The target is a glutaredoxin domain-containing protein from Mycobacteriales.

Target sequence: MTITLYTQPGCGGCIFAAKDLRRTGVPFTERNVRADEAAAETVQRLYQEHRDPGVVPETPVIVIDGQVFFGAVELHAYLRELGRESAA

Starting nanobody, numbered sequentially rather than by an antibody scheme: QVQLQESGGGLVQPGGSLRLSCAASGFPFDLYAMSWVRQAPGEGREWVSSINLLGRNTYYADSVKGRFTIARDNVKNTLYLLMDSLKSDDTAVYYCARHDGGEDRGSFDYWGQGTQVTVSS

Structure prediction before any mutation:
Amino acid sequence: MTITLYTQPGCGGCIFAAKDLRRTGVPFTERNVRADEAAAETVQRLYQEHRDPGVVPETPVIVIDGQVFFGAVELHAYLRELGRESAA
Amino acid sequence: QVQLQESGGGLVQPGGSLRLSCAASGFPFDLYAMSWVRQAPGEGREWVSSINLLGRNTYYADSVKGRFTIARDNVKNTLYLLMDSLKSDDTAVYYCARHDGGEDRGSFDYWGQGTQVTVSS
Repeated sequence: MTITLYTQPGCGGCIFAAKDLRRTGVPFTERNVRADEAAAETVQRLYQEHRDPGVVPETPVIVIDGQVFFGAVELHAYLRELGRESAA
Repeated sequence: QVQLQESGGGLVQPGGSLRLSCAASGFPFDLYAMSWVRQAPGEGREWVSSINLLGRNTYYADSVKGRFTIARDNVKNTLYLLMDSLKSDDTAVYYCARHDGGEDRGSFDYWGQGTQVTVSS
């Protein structure tokens, strides 16, 4: 499982997303779009590819094994579903 | 209300085995990483093992690698520690602990009451 969390300074949703990931124990890589031009370009491209025209790109954006999640709420819902599916 | 209740401790001979259980309630267990932490008489708490929400990533202190196995059942909301090849150094109260997402590794917000494991000839 490969997880990348795209963030920026002053982003409240990013704090919640990072805490959510840490609480679950899944390892992840954080990329700061203000410090990393390629990360900023990735966020813009993901919005263009996945969201309706006119939606303003925001952080956090989370990529999990090629799936894209926009915002901490989508991430949280996915983590709950993933946990429930893991039971034998 | 968050509850964590450990069980399965007891008196065992060196080389013996025990299975600890931790029953969880009052929170979405399948959303949390969990750990076992132990405390021997007169010592501080020592991290033993951790498991992510999926049960896919497991981690062990060097002192227990190859002898202990952490597992979870997200349908039954239960955390397990299978302890094999027990030594006198394993004598401790064993606690189930819930990860809180703090930036420090091993940051926990809830603990069980503990279950006593005693390894003695």

Nothing here rests on a binding measurement; every structure and every effect is a prediction.

The Leu31Asn mutant, in CDR1, is likely to bind less avidly than the starting nanobody, which remains the working design. Leu31 lies against the target's Arg23, Leu79 and Arg80, whereas the mutant cannot be placed reliably on the target. A short, polar amide is probably a poor partner for a leucine and the aliphatic stems of arginines.

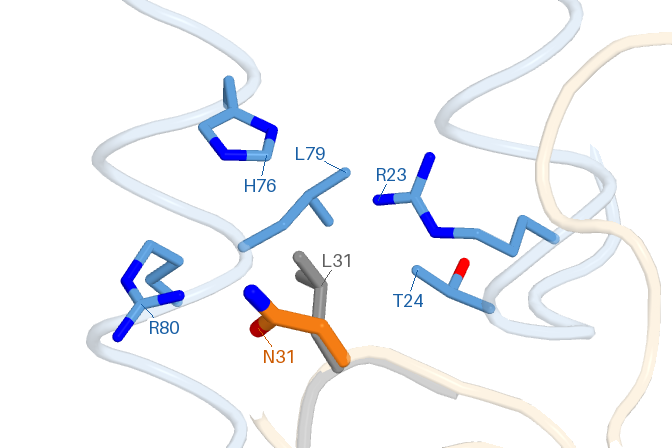
Leu31Asn laid onto the earlier design's pose, with the old side chain gray, the new one orange and target residues, including Arg23, Leu79 and Arg80, blue. Here and below, any dashes link polar atoms that lie close in one sampled model; the text counts only contacts that most of the models share.

If Ala33Tyr is introduced in CDR1, the predicted verdict is impaired binding. Ala33 hydrogen-bonds to the target's Arg23, backbone to backbone, and rests against Thr24. With tyrosine, no dependable binding geometry emerges. Where main chains come this close, there may be room for a methyl group but not for a ring, and alanine stays.

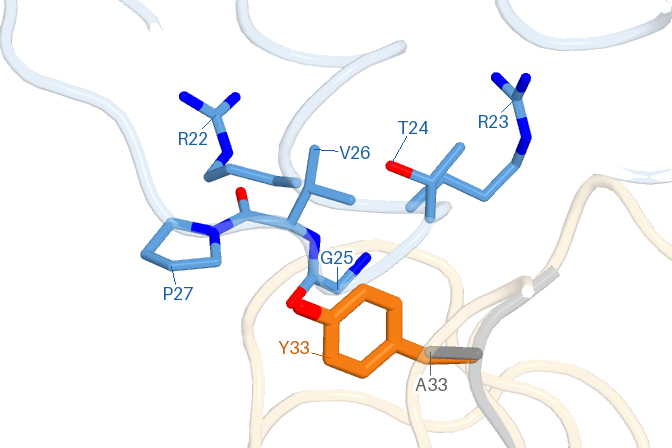
Ala33Tyr superimposed on the earlier pose, beside target residues Arg22 to Pro27.

The computed verdict on Asn52Asp, in CDR2, is greatly improved binding, and the mutation enters the working design. Asn52 touches Gly25 in a target loop; aspartate keeps that contact and also meets Val26. The side chains are nearly the same size, so the new charge may suit this arginine-rich site. No salt bridge appears, however, and the contacts alone hardly explain so large a gain.

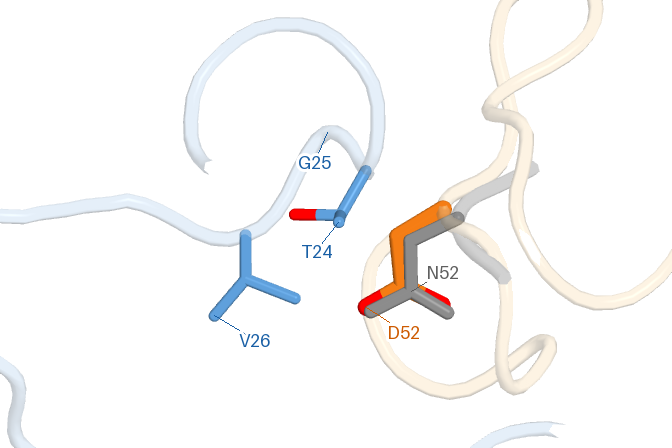
Asn52Asp with the target's Thr24, Gly25 and Val26.

The Gly102Asp mutant, in CDR3, is expected to bind less tightly than the working design and is set aside. With Asp52 in place, the backbone of Gly102 hydrogen-bonds to the target's Arg22. Aspartate trades this for a salt bridge to the target's Lys19, while the binder's Glu103 settles against Arg22. The contacts do not account for the loss, though another carboxylate beside Glu103 and Asp104 might strain the loop.

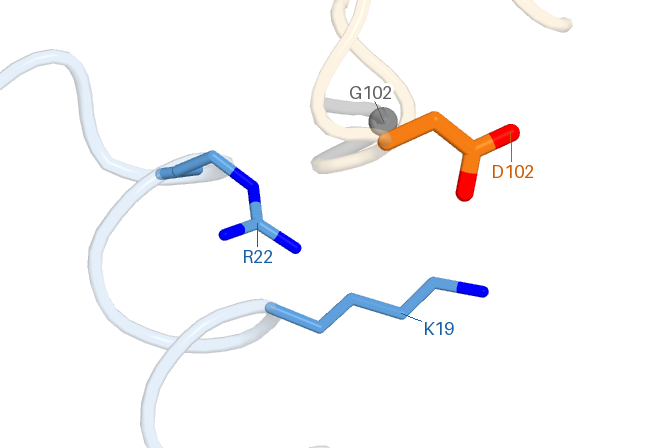
Gly102Asp with Lys19 and Arg22 of the target.

If Gly101Gln is made in CDR3, the prediction is severe impairment. Gly101 hydrogen-bonds through its backbone to the target's Arg22, and the mutant has no trustworthy pose to compare with it. Glycine, which is retained, may allow a close approach or a backbone conformation that a larger residue cannot easily match.

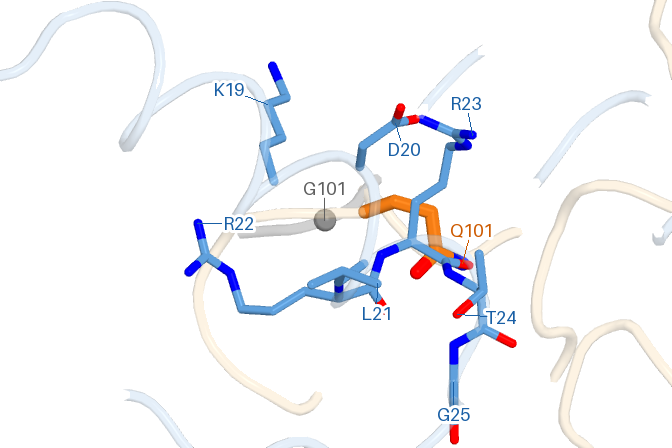
Gly101Gln laid onto the earlier pose, along target residues Lys19 to Gly25.

For Gly101Glu, the modelled verdict is much weaker binding, so Gly101 stays. An acid might seem a natural partner for the target's Arg22, but the glycine's backbone bond to that residue gives way to a complex whose arrangement is uncertain. A complementary charge apparently cannot pay for the loss of glycine.

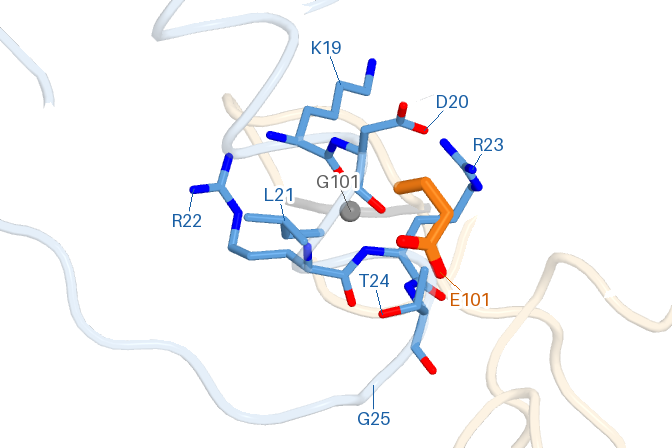
Gly101Glu overlaid on the earlier pose, near the target's Lys19, Arg22 and Arg23.

The Leu53Phe mutant, in CDR2, is predicted to bind far more avidly and becomes the working design. Leu53 contacts the target's Thr24 and shares a main-chain hydrogen bond with it. Phenylalanine preserves both and extends to Val26, Leu79, Leu82 and Gly83. The ring seems to fill a hydrophobic recess between helices that leucine leaves open. Nearby, the binder's Leu31 gives up the target's Leu79 and gains a backbone hydrogen bond to Arg23.

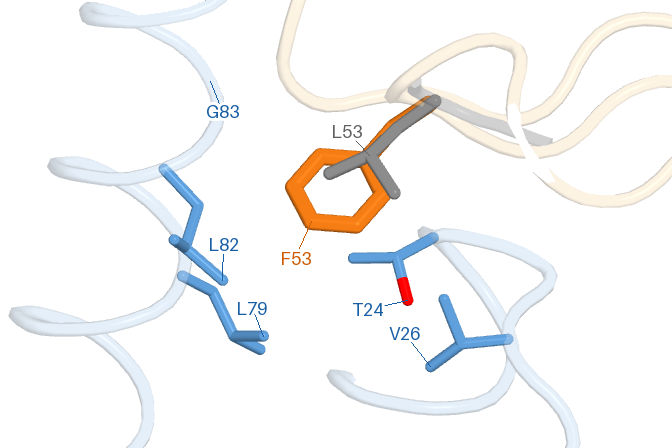
Leu53Phe among the target's Thr24, Val26, Leu79, Leu82 and Gly83.

If Asp30Glu is introduced in CDR1, binding is predicted to change little. Asp30 sits against the target's Gly83, and the longer glutamate also reaches Ala87, a helical turn further on. That extra contact is presumably too peripheral to matter, and the working design keeps aspartate.

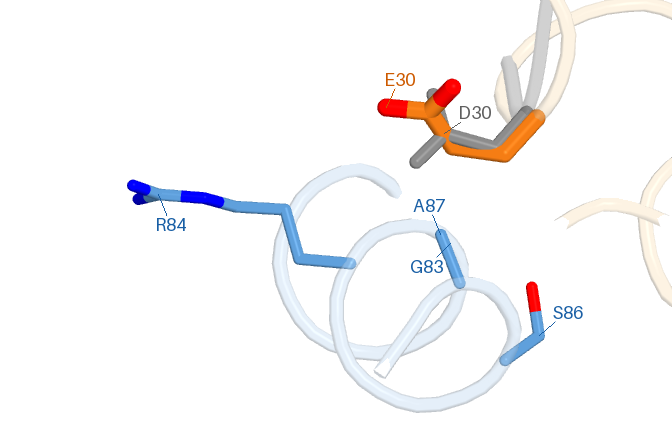
Asp30Glu beside Gly83, Arg84, Ser86 and Ala87 of the target.

The computed verdict on Leu31Gln is steady binding, and leucine is kept. Glutamine preserves the backbone bond to the target's Arg23 and the packing against Arg80. Elsewhere, the binder's Asn57 meets the target's Pro27, and its Tyr59 hydrogen-bonds to the Gly25 backbone, with no net benefit. Glutamine may fare better than asparagine because it is longer, or because Phe53 now covers the target's Leu79; the different backgrounds leave this open.

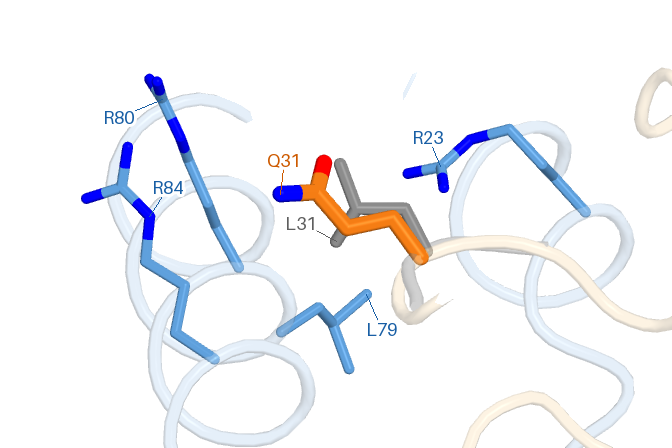
Leu31Gln with the target's Arg23, Leu79, Arg80 and Arg84.

The Leu54Gln mutant, in CDR2, is expected to bind much less avidly and is dropped. Leu54 lies against the target's Leu82, which glutamine only grazes, and the binder's Phe53 loses contact with the target's Leu79. Leucine probably seals the edge of the hydrophobic patch and helps seat the ring, a job ill suited to a polar amide.

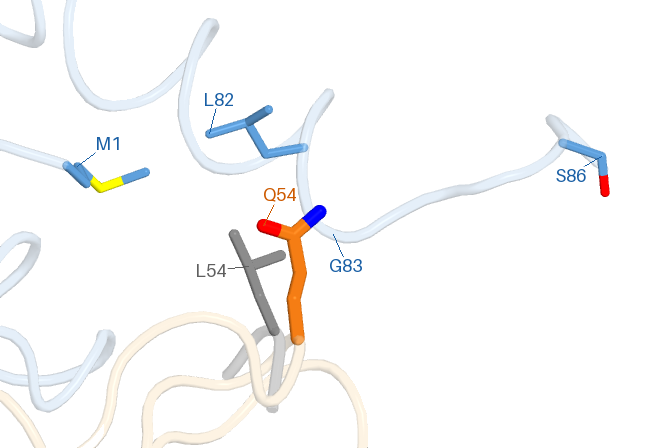
Leu54Gln near target residues Met1, Leu82, Gly83 and Ser86.

With Leu31Ile, the prediction is essentially no change, so Leu31 remains. Isoleucine still leans on the target's Arg80 but lacks leucine's backbone hydrogen bond to Arg23. That bond therefore looks dispensable, and the position seems to tolerate a beta-branched side chain.

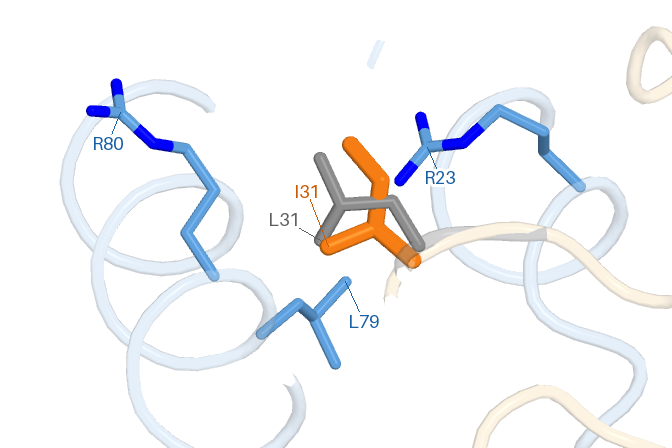
Leu31Ile with Arg23, Leu79 and Arg80 of the target.

For Asp30Met, the modelled verdict is that binding holds level, and the mutation is not taken up. Methionine keeps aspartate's contact with the target's Gly83 and stretches along the helix to Arg84 and Ala87. The negative charge appears unnecessary here, and the wider packing brings no evident advantage.

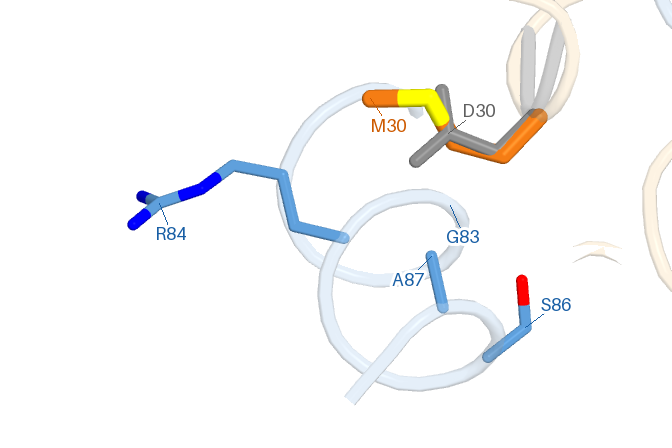
Asp30Met alongside the target's Gly83, Arg84, Ser86 and Ala87.

The Asp30Gly mutant is predicted to bind far less tightly than the working design, which keeps Asp30. The contact with the target's Gly83 all but disappears. Since aspartate, glutamate and methionine serve about equally, what probably counts is having a side chain, either to cover the helix at Gly83 or to restrain the flexibility of CDR1.

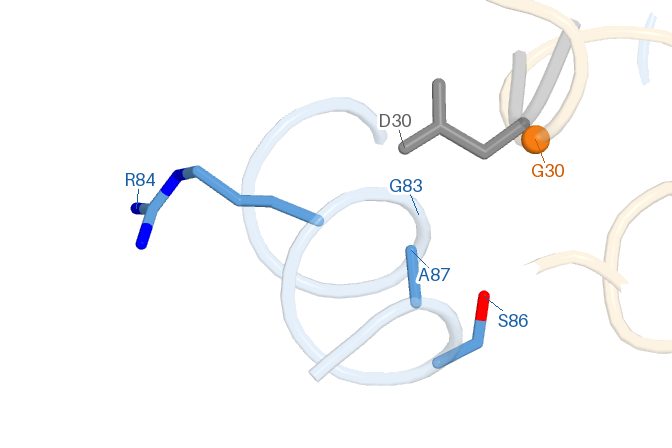
Asp30Gly with target residues Gly83, Arg84, Ser86 and Ala87.

If Phe53Gly is introduced, the expected result is a severe loss of binding. The mutation removes the ring that spans the target's Thr24, Val26, Leu79, Leu82 and Gly83, and no reliable docking geometry remains. Glycine could in principle still make the main-chain bond to Thr24, so the missing packing, perhaps with a looser loop, is the likelier cause. Phenylalanine stays.

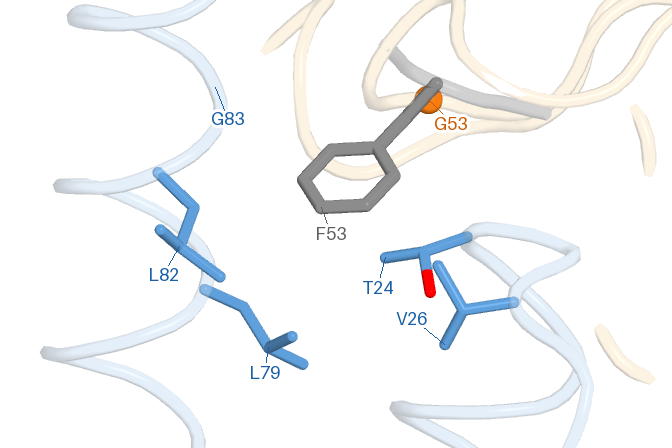
Phe53Gly with the target's Thr24, Val26, Leu79, Leu82 and Gly83.

The predicted verdict on Glu103Ser, in CDR3, is about the same binding, and the working design is unchanged. Glutamate and serine alike only brush the target's Arg22, so this side chain seems to contribute little. The binder's Gly102 loses its backbone bond to Arg22, while its Tyr59 gains a hydrogen bond to the target's Gly25 backbone.

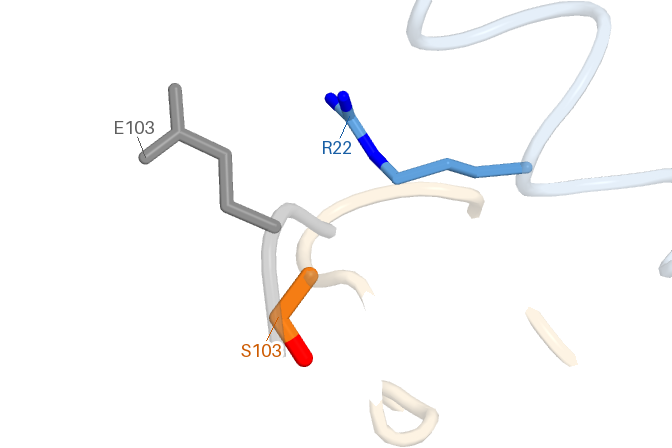
Glu103Ser beside the target's Arg22.

The Ala33Tyr mutant, now made with Asp52 and Phe53 present, is expected to bind far less avidly and is rejected. Alanine still offers its main-chain bond to the target's Arg23 and its contact with Thr24, whereas tyrosine again leaves the pose unresolved. The gains in CDR2 do not seem to make room for bulk here.

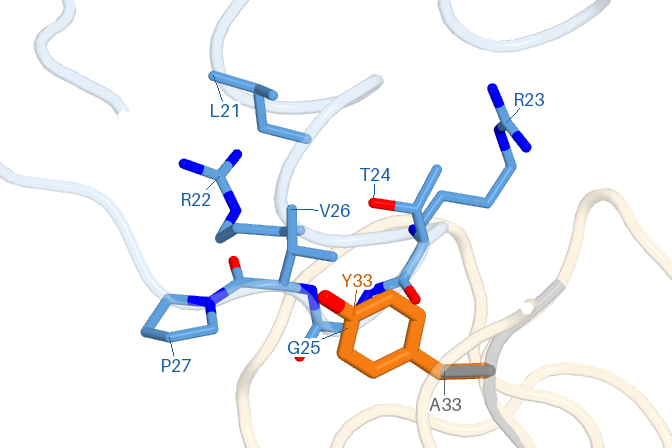
Ala33Tyr laid onto the earlier design's pose, along target residues Leu21 to Pro27.

If Phe53Asn is made, the prediction is heavy impairment, so Phe53 is retained. Asparagine keeps the backbone bond and packing with the target's Thr24 but loses Val26, Leu79, Leu82 and Gly83. The binder's Leu31 returns to Leu79 and loses its bond to the target's Arg23, and the binder's Ala33 slips off Thr24. With the main-chain bond at position 53 intact, this points to hydrophobic filling as the ring's contribution.

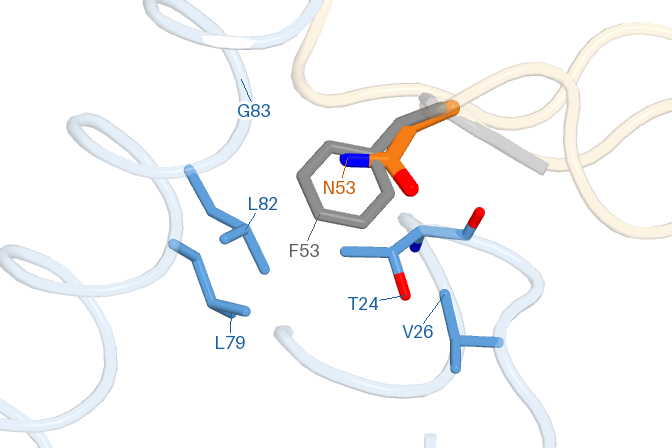
Phe53Asn among target residues Thr24, Val26, Leu79, Leu82 and Gly83.

For Gly101Glu, this time with Phe53 in place, the computed verdict is much worse binding, and glycine stays. Glutamate keeps the backbone bond to the target's Arg22, touches Lys19 and forms a salt bridge with Arg23. However, the binder's Ala33 and Phe53 lose their respective contacts with the target's Thr24 and Gly83. Accommodating the side chain may shift the nanobody enough to loosen its central packing.

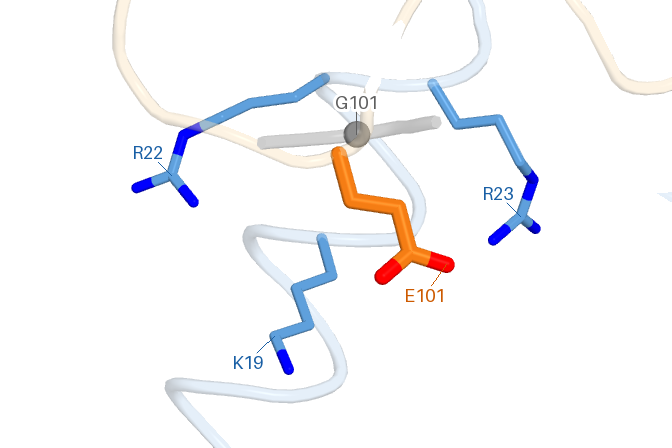
Gly101Glu with the target's Lys19, Arg22 and Arg23.

The Gly102Lys mutant is predicted to bind about as well as the working design and is not carried forward. Lysine loses glycine's backbone bond to the target's Arg22 and only skims that residue and Lys19. In possible compensation, the binder's Asp104 forms a salt bridge with Arg22, and its Tyr59 bonds to the target's Gly25 backbone. Position 102 can thus take a side chain, suggesting that aspartate's penalty comes from its particular charge or shape.

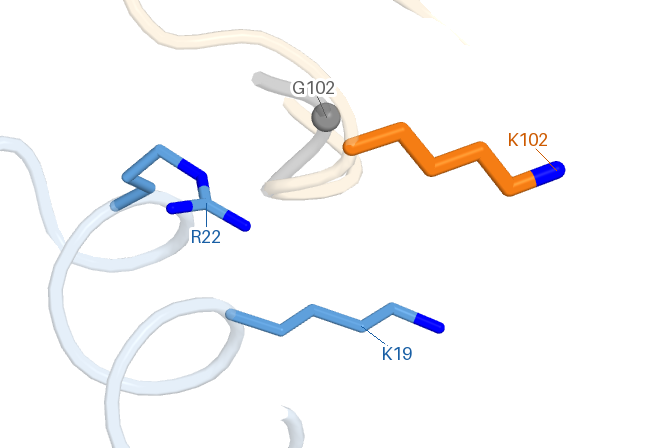
Gly102Lys near Lys19 and Arg22 of the target.

The best design of the series carries Asn52Asp and Leu53Phe. It is predicted to bind far better than the starting nanobody, and its interface is modelled with confidence.

Final sequence: QVQLQESGGGLVQPGGSLRLSCAASGFPFDLYAMSWVRQAPGEGREWVSSIDFLGRNTYYADSVKGRFTIARDNVKNTLYLLMDSLKSDDTAVYYCARHDGGEDRGSFDYWGQGTQVTVSS

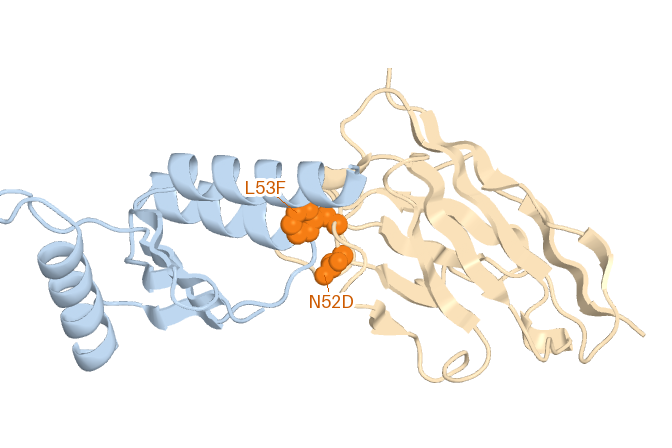
The whole final complex, with the target pale blue, the binder pale orange and the changed side chains, Asp52 and Phe53, as orange spheres.

The predictions favor a binder that lays its backbone along the target's Arg22, Arg23 and Thr24 and fills the hydrophobic patch beside them. In CDR2, that means an aromatic phenylalanine at position 53 to reach the target's Val26, Leu79 and Leu82, a nonpolar leucine at 54 to flank it, and aspartate rather than asparagine at 52. Where the binder's backbone meets the target at positions 33 and 101, they favor staying small, with alanine and glycine respectively.

The binder's other tested positions are more forgiving. Position 30 needs a side chain, though not necessarily an acidic one; 31 accepts leucine, isoleucine or glutamine with Phe53 present; 102 accepts glycine or lysine; and 103 accepts glutamate or serine. The predictions argue against bulk at 33 or 101, a small or polar residue at 53, glutamine at 54, glycine at 30 and, at least in the starting background, asparagine at 31. They also discourage adding acids at 101 or 102 to pair with the target's basic residues, since modelled binding weakens even when the salt bridge forms.